Antibody recognition of a nuclear transport factor 2 family protein

A phenylalanine set among charged loop residues was the most distinctive feature of the site on the target, a nuclear transport factor 2 family protein from Novosphingobium sp. The binder was an antibody Fv. Binding was never measured, and all structures and effects described here came from a model that predicts structure.

Target sequence: MDATTRLTAIEEIKQLKARYFLGVDTQDWDLFRREIFVEDTSFQLSEFREEPYRGMEEVLGMFREGLAGKYSVHHGHMPIIGIASDITATGLWAMEDRIYLADSGAAQGTLVLHGFGHYRETYVRMDAGWRIESIRLTRLRLETRTVAVP

Starting antibody: VH: QVQLQESGPGLVKPSETLSLTCTVSGYSIKDVLSWGWIRQPPGKGLEWIGSIFLGFFKAYNPSLKTRVTISVDTSKNQFSLKLSSVTAADTAVYYCARRETVLRTLPNEKAARLDIWGQGTMVTVSS VL: QSALTQPPSASGSPGQSVTISCTGTSSDTERLAGVSWYQQHPGKAPKLMIYEVSKRPSGVPDRFSGSKSGNTASLTVSGLQAEDEADYYCSSNKFILTVVFGGGTKLTVL

Computed backbone of the complex, before any changes:
Amino acid sequence: MDATTRLTAIEEIKQLKARYFLGVDTQDWDLFRREIFVEDTSFQLSEFREEPYRGMEEVLGMFREGLAGKYSVHHGHMPIIGIASDITATGLWAMEDRIYLADSGAAQGTLVLHGFGHYRETYVRMDAGWRIESIRLTRLRLETRTVAVP
Amino acid sequence: QVQLQESGPGLVKPSETLSLTCTVSGYSIKDVLSWGWIRQPPGKGLEWIGSIFLGFFKAYNPSLKTRVTISVDTSKNQFSLKLSSVTAADTAVYYCARRETVLRTLPNEKAARLDIWGQGTMVTVSS
Amino acid sequence: QSALTQPPSASGSPGQSVTISCTGTSSDTERLAGVSWYQQHPGKAPKLMIYEVSKRPSGVPDRFSGSKSGNTASLTVSGLQAEDEADYYCSSNKFILTVVFGGGTKLTVL
């Protein structure tokens, strides 16, 4: 694979992950179906449970249920992207996320989750472009807050 | 001030679905708390059923995973348990519990700290 | 099957100290760092007595103490009283959302 093709694939994967962040933070689940995930995608929350979520609808269901009544800010940084073949690649992203309550009431706008860690990802190239095959999220630090009731 | 109360049918027929509700008072459950279900067969020990955190992180006991659903209804300030295809082995006292959530630094805070429990409700599976 | 092993029973006379053990499987060092202990009287819900190995919730007397050495956590009840007669469970977990209980120990006050 020549250097131009390799660098083009790296840039396309960076934009793929940017669309992931845009989609999750705007709660645009159809964008995930059209441009981001493969049908048998997986998402592992390494510290929370043993098994990953598997399949497009299970993963998106988890996002949708979890972000209902909330808004989020997800950022990824400083990726290490490896192009393994014309159709396969890996990515390691430093990441930070924040989740806030969005419902009306006294608790609106409260930061309820602030996390730091890494996305560990695999990608596959389909006819329509690169897609995320798997995500494993590992945490270095996770801060959560409760909203006390008097 | 936070109180939990289990409710649901005390008798369930074999092969049917056991359905329980935990009503939370003194606190809004749409906030950042973790909730769990635990059961205790007569004369036996405590068995964890499943937990939910932040409304979207769920985990279940592997022995029950295919039959269990835990969900939250924020409009009623309740969370629920459904256990399908029950047998006599599912006869137990069922407890709901709050898992305390405080500022934590992973990985050092993996303990299940169940600080508030409901009174428990007996469910008998019988024809 | 529980991954946390407790003796099925323990006993002591009033005023004595009793220690209840909770032994994890190998490589559970991180899990045992978060051990909790629960007290359960007959017909009642469990009550949290110790969390994070040795911390006491508000309202739990300091005669209840916890410790850990290697793969074994311990609950010590000093100054044993009649009302301490109950079942005691340890708990821990591999993952934030999961919970494992020990099999329980019946403490008898003689």

Residues are numbered sequentially along each chain, not by an antibody scheme. At the outset, light-chain Phe95, Ile96 and Leu97 of CDR-L3 lay against the target loop from Glu47 to Glu50. Heavy-chain Phe53 and Phe57 of CDR-H2 also met that loop's phenylalanine, Phe48, while CDR-H1 reached the target's C-terminal tail. Each mutant was made from and compared with the best design so far, called the template.

1. Heavy-chain Val32→Pro replaced a CDR-H1 residue that rested against target Val112. The mutation was predicted to be neutral and was not kept. Proline still met Val112 and added target Thr144 and Arg145, while heavy-chain Phe53 lost its contact with Thr144. The gains and the loss may have cancelled.

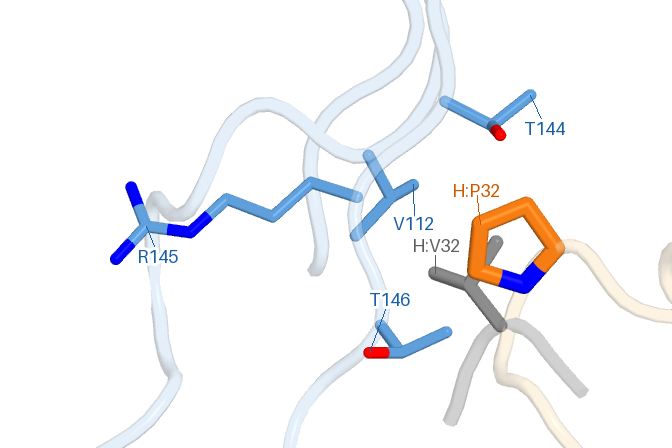
Heavy-chain Val32→Pro, with the old side chain in gray, the new in orange, and target Val112, Thr144, Arg145 and Thr146 in blue. The close-ups each come from a single predicted structure, whose polar contacts are dashed; the text follows the consensus of the predictions, so the two can differ.

2. Heavy-chain Asp31→Met and Val32→Met were combined with light-chain Phe95→Arg. The old residues contacted target Val147, Val112 and the Glu47–Glu50 loop, respectively. Predicted binding was far weaker, and the model could not place the antibody reliably. Loss of the aromatic ring against the loop was a plausible cause, but the mutations could not be judged separately.

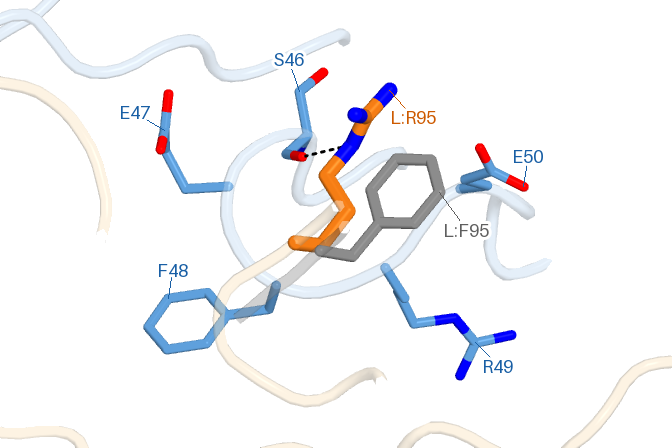
Light-chain Phe95→Arg beside target Ser46 to Glu50.

3. Heavy-chain Arg104→Gln altered a CDR-H3 residue that only grazed target Leu142. The predicted effect was positive, and this mutant became the template. Glutamine lightly touched target Arg141 and Leu142, and heavy-chain Phe56 lost its contact with target Glu65. These contacts did not explain the gain, although removing a positive charge near Arg141 may have eased repulsion.

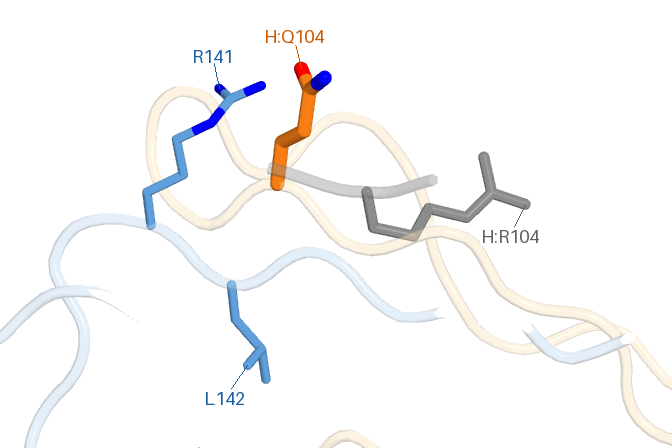
Heavy-chain Arg104→Gln with target Arg141 and Leu142.

4. Heavy-chain Gly55→Phe put a ring at a CDR-H2 position that had no stable target contact. The mutant was expected to be a weaker binder and was set aside. Yet the ring lay against target Lys70, and heavy-chain Tyr27 and Asp31 gained hydrogen bonds to the target. Glycine permits backbone angles that other residues resist, so loop strain may have outweighed the added contacts.

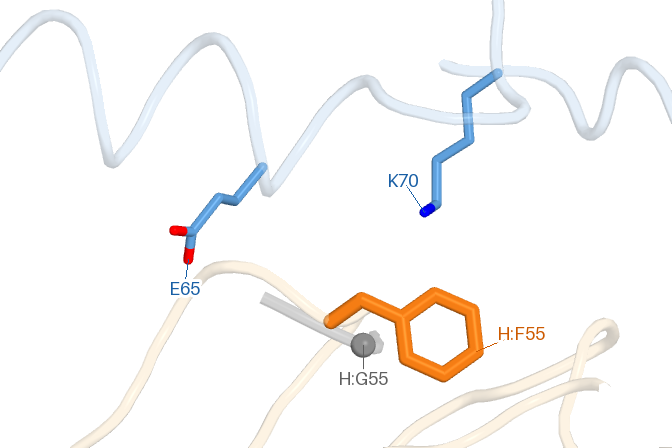
Heavy-chain Gly55→Phe with target Glu65 and Lys70.

5. Heavy-chain Lys30→Arg conserved the charge of a CDR-H1 residue lying against target Ser104. Predicted binding was essentially unchanged, and the template stood. Arginine contacted target Asp103 instead, apparently trading one loop contact for another of similar worth.

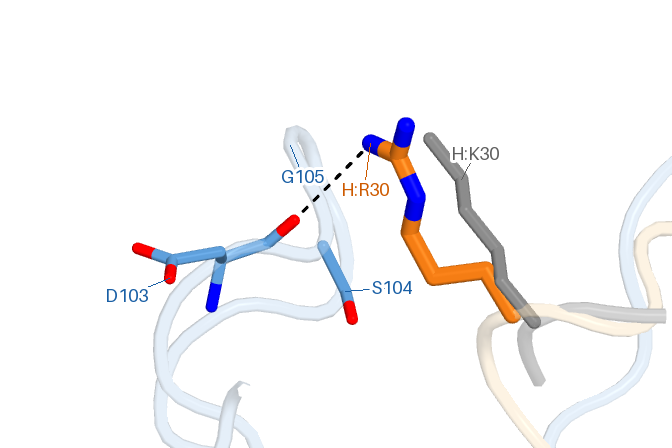
Heavy-chain Lys30→Arg near target Asp103, Ser104 and Gly105.

6. Heavy-chain Gly55→Phe was joined by light-chain Ile96→Leu and Leu97→Thr. The glycine had no steady partner, whereas Ile96 and Leu97 both touched target Phe48 and formed backbone-to-backbone hydrogen bonds with Glu47 and Phe48, respectively. The combination was predicted to be deleterious. Leu96 preserved the isoleucine's contacts, Thr97 still touched and hydrogen-bonded to Phe48, and Phe55 found no lasting contact. Light-chain Lys94 gained a salt bridge to target Glu50, but heavy-chain Lys58 lost its backbone hydrogen bond to target Arg49. Gly55→Phe, unfavorable alone, may have accounted for the decline.

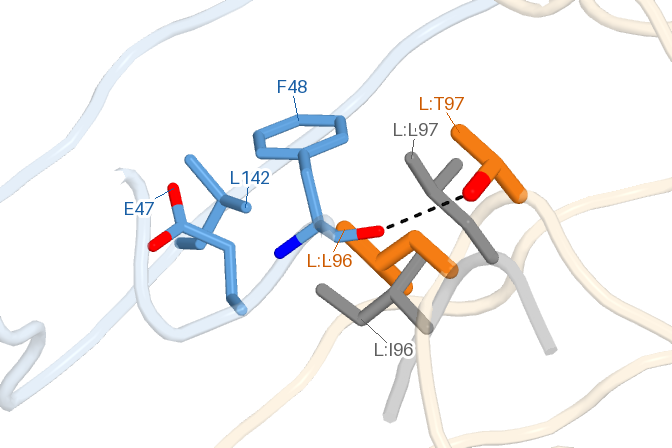
Light-chain Ile96→Leu and Leu97→Thr with target Glu47, Phe48 and Leu142.

7. Heavy-chain Ala59→Trp and Val102→Tyr enlarged residues that brushed target Arg49 and Thr144, respectively, while light-chain Phe95→Asp replaced the ring on the Glu47–Glu50 loop. By the model, this mutant was far less likely to bind. No dependable complex emerged. A carboxylate near the loop's glutamates could have been repelled, though crowding by the new aromatic residues was also possible.

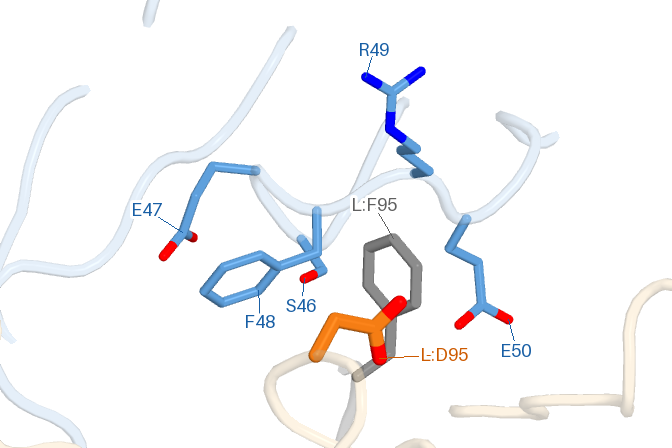
Light-chain Phe95→Asp beside target Ser46 to Glu50.

8. Light-chain Ile96→Phe enlarged a side chain that lay against target Glu47 and Phe48. The predicted effect was negative. Phenylalanine kept the backbone hydrogen bond to Glu47 and the contact with Phe48, but no longer packed against Glu47. A flat, rigid ring probably fitted this spot less well than an aliphatic side chain.

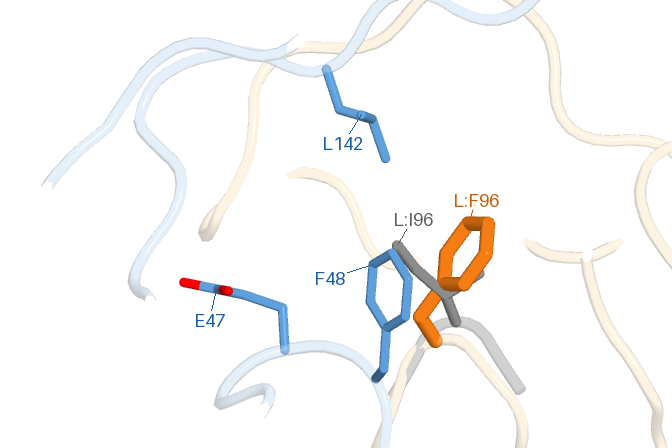
Light-chain Ile96→Phe with target Glu47, Phe48 and Leu142.

9. Heavy-chain Ala111→Pro, at a CDR-H3 position without stable target contact, accompanied light-chain Phe95→Gly and Leu97→Ala, which trimmed residues touching target Phe48. Predicted binding was much weaker, with no trustworthy placement of the antibody. Stripping hydrophobic surface from around Phe48 was a likely reason, although proline might also have distorted CDR-H3.

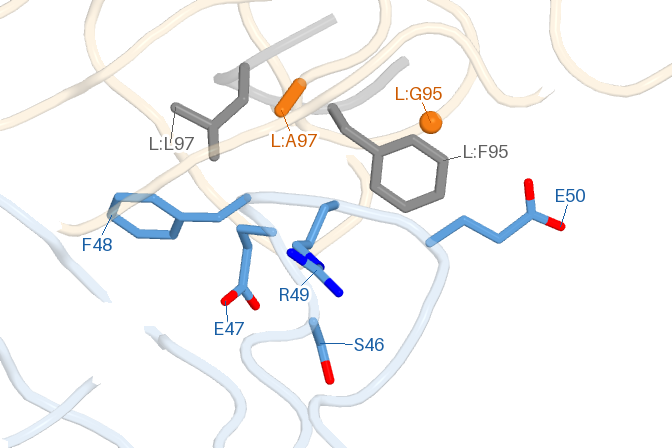
Light-chain Phe95→Gly and Leu97→Ala, overlaid on the template's pose, with target Ser46 to Glu50.

10. Heavy-chain Lys30→Asp and Val32→Leu came with light-chain Leu97→Gly. The original residues contacted target Ser104, Val112 and Phe48, respectively. The mutant was expected to be a far weaker binder. Leu32 retained Val112, but Asp30 and Gly97 had no steady partners, and heavy-chain Lys58 lost its hydrogen bond to target Arg49. Even the backbone bond from position 97 to Phe48 disappeared, suggesting that leucine had helped hold the main chain in place. Its share of the loss was not isolated.

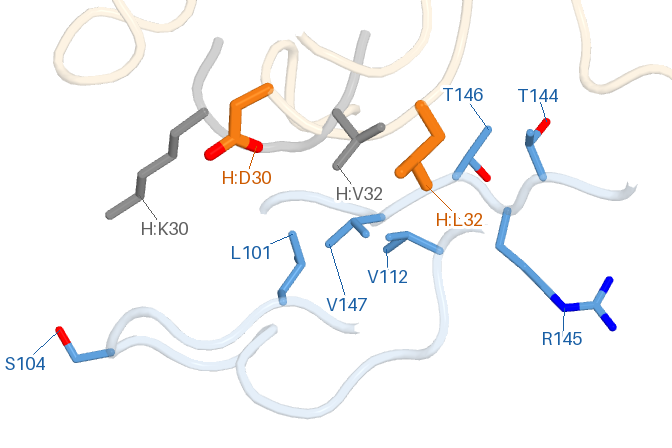
Heavy-chain Val32→Leu and Lys30→Asp with target Leu101, Ser104, Val112 and Thr144 to Val147.

11. Heavy-chain Lys30→Ala cut back the side chain that touched target Ser104. The predicted effect was negligible, and lysine was retained. Alanine only skimmed target Lys70 and Leu101. Heavy-chain Phe56 gained a backbone hydrogen bond to target Tyr53, heavy-chain Phe57 reached target Met62, and heavy-chain Tyr27 lost its packing against target Val147. With arginine also neutral, the lysine side chain appeared to contribute little.

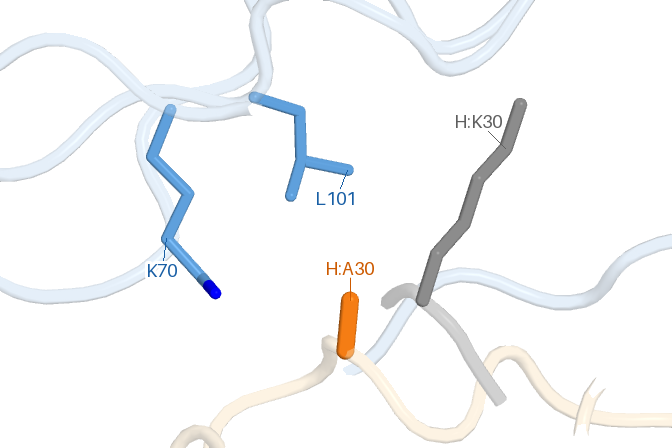
Heavy-chain Lys30→Ala, with the template overlaid on the mutant's pose, near target Lys70 and Leu101.

12. Heavy-chain Asp31→Arg and Phe56→Gly were combined with light-chain Ile96→Leu. In the template, Asp31 made only glancing contact with target Ser104, Ala107 and the tail, Phe56 lay against target Gly66 and Ile99, and Ile96 met Glu47 and Phe48. Predicted binding was far stronger, and all three mutations entered the template. Arg31 packed against target Ala107 and formed a backbone-to-backbone hydrogen bond with target Ala148. Gly56 scarcely touched the target, but neighboring heavy-chain Phe57 gained contact with Gly66, while Leu96 reproduced the isoleucine's interactions. Firmer pairing with the tail and more room for Phe57 may both have helped, but none of these mutations was tested alone.

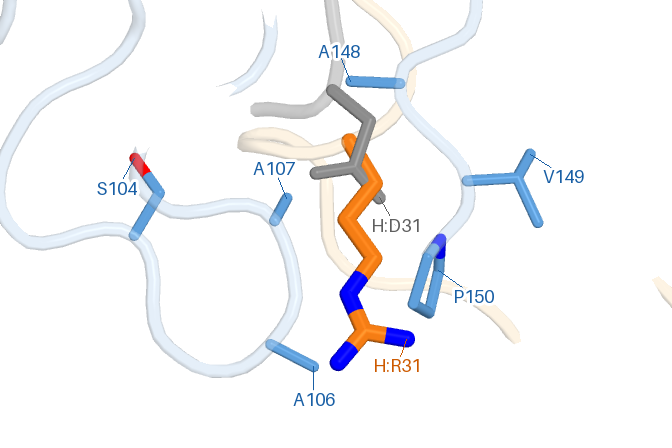
Heavy-chain Asp31→Arg with target Ser104, Ala106, Ala107 and Ala148 to Pro150.

13. Heavy-chain Arg31→Ala, Val32→Ser and Gly55→Asp were made together. Arg31 engaged target Ala107 and Ala148, whereas Val32 merely brushed target Thr146, and Gly55 target Glu65 and Lys70. The predicted effect was strongly negative, and the model settled on no reliable arrangement. Loss of the arginine's packing could have contributed, as could replacement of Gly55, which had already tolerated phenylalanine poorly.

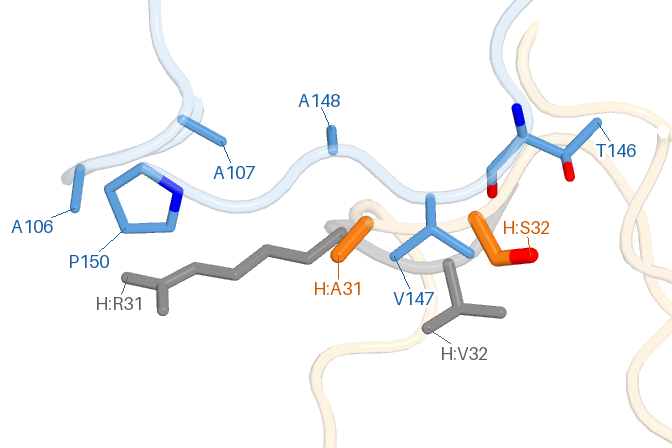
Heavy-chain Arg31→Ala and Val32→Ser, overlaid on the template's pose, with target Ala106, Ala107, Thr146 to Ala148 and Pro150.

14. Light-chain Phe95→Tyr added a hydroxyl to the ring lying along the target's Glu47–Glu50 loop. The mutant was less likely to bind, by the model. Tyrosine touched the same residues, so the contacts offered no explanation. One possibility was that the hydroxyl gave up water without finding a hydrogen-bond partner.

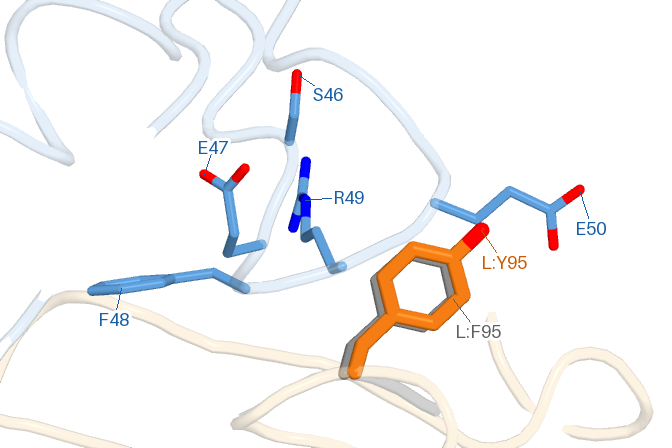
Light-chain Phe95→Tyr beside target Ser46 to Glu50.

15. Heavy-chain Leu103→Glu placed a charge at a CDR-H3 position in slight contact with target Glu143, Thr144 and Arg145. It was predicted to be deleterious. Glutamate remained loosely against Glu143 and Thr144, where like charges may have repelled. Elsewhere, heavy-chain Leu54 shifted from target Leu113 to Lys70, heavy-chain Lys58 gained a backbone hydrogen bond to target Tyr53, and light-chain Leu96 lost its packing against Glu47.

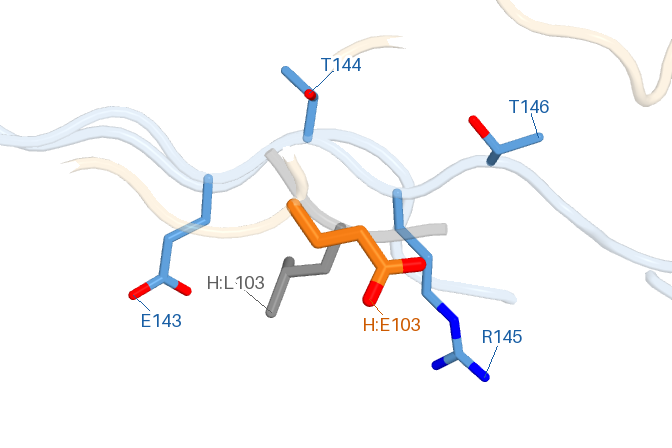
Heavy-chain Leu103→Glu with target Glu143 to Thr146.

16. Heavy-chain Arg99→His, Val102→Glu and Thr105→Tyr all fell in CDR-H3. The Val102 backbone hydrogen-bonded to target Arg145, while Arg99 grazed target Thr146 and Thr105 grazed target Arg141 to Glu143. A much weaker binder was predicted, with a geometry too uncertain for contacts to be read. The combined changes in charge and bulk may have upset the loop's alignment with the target strand.

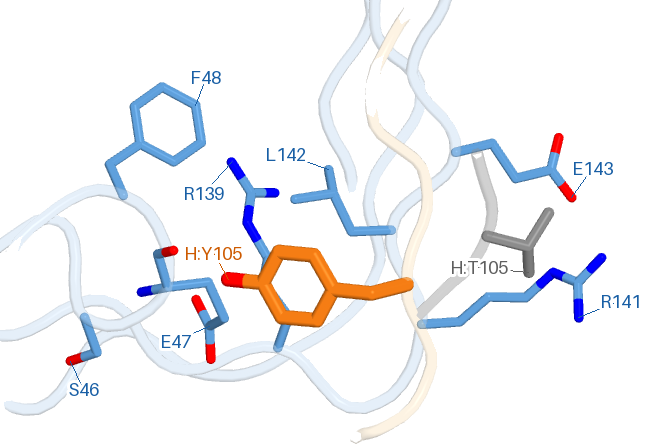
Heavy-chain Thr105→Tyr, overlaid on the template's pose, with target Ser46 to Phe48, Arg139 and Arg141 to Glu143.

The best design was mutant 12, carrying heavy-chain Asp31→Arg, Phe56→Gly and Arg104→Gln with light-chain Ile96→Leu. Its predicted binding was far stronger than that of the starting antibody, and its interface was modelled with confidence.

Final antibody: VH: QVQLQESGPGLVKPSETLSLTCTVSGYSIKRVLSWGWIRQPPGKGLEWIGSIFLGGFKAYNPSLKTRVTISVDTSKNQFSLKLSSVTAADTAVYYCARRETVLQTLPNEKAARLDIWGQGTMVTVSS VL: QSALTQPPSASGSPGQSVTISCTGTSSDTERLAGVSWYQQHPGKAPKLMIYEVSKRPSGVPDRFSGSKSGNTASLTVSGLQAEDEADYYCSSNKFLLTVVFGGGTKLTVL

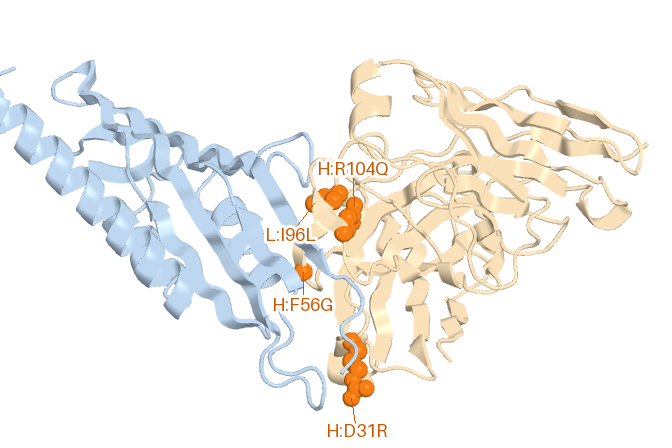
The whole final complex, with the target in pale blue, the antibody in pale orange, and side chains that differ from the start as orange spheres.

The predictions favored a hydrophobic enclosure for target Phe48, built from heavy-chain Phe53 and Phe57 and light-chain positions 95 to 97. In the light chain, they preferred phenylalanine even to tyrosine at 95, accepted isoleucine or leucine at 96, and retained leucine at 97, with the last two positions bonded to the target loop's backbone.

They also favored backbone pairing along the target's last strand and tail. Heavy-chain Leu106 paired with target Leu142, Gln104 with Thr144, Leu33 and Thr101 with Thr146, and Arg31 with Ala148. In the heavy chain, neutral glutamine was preferred to arginine at 104, and Arg31 and Gly56 were favored as part of one combination. Position 30 tolerated arginine or alanine, and position 32 tolerated proline.

The predictions argued against replacing heavy-chain Gly55, placing an acid at heavy-chain 103 near target Glu143, or putting phenylalanine at light-chain 96. On the less direct evidence of combined mutations, they also disfavored charge at light-chain 95 and very small residues at light-chain 95 or 97.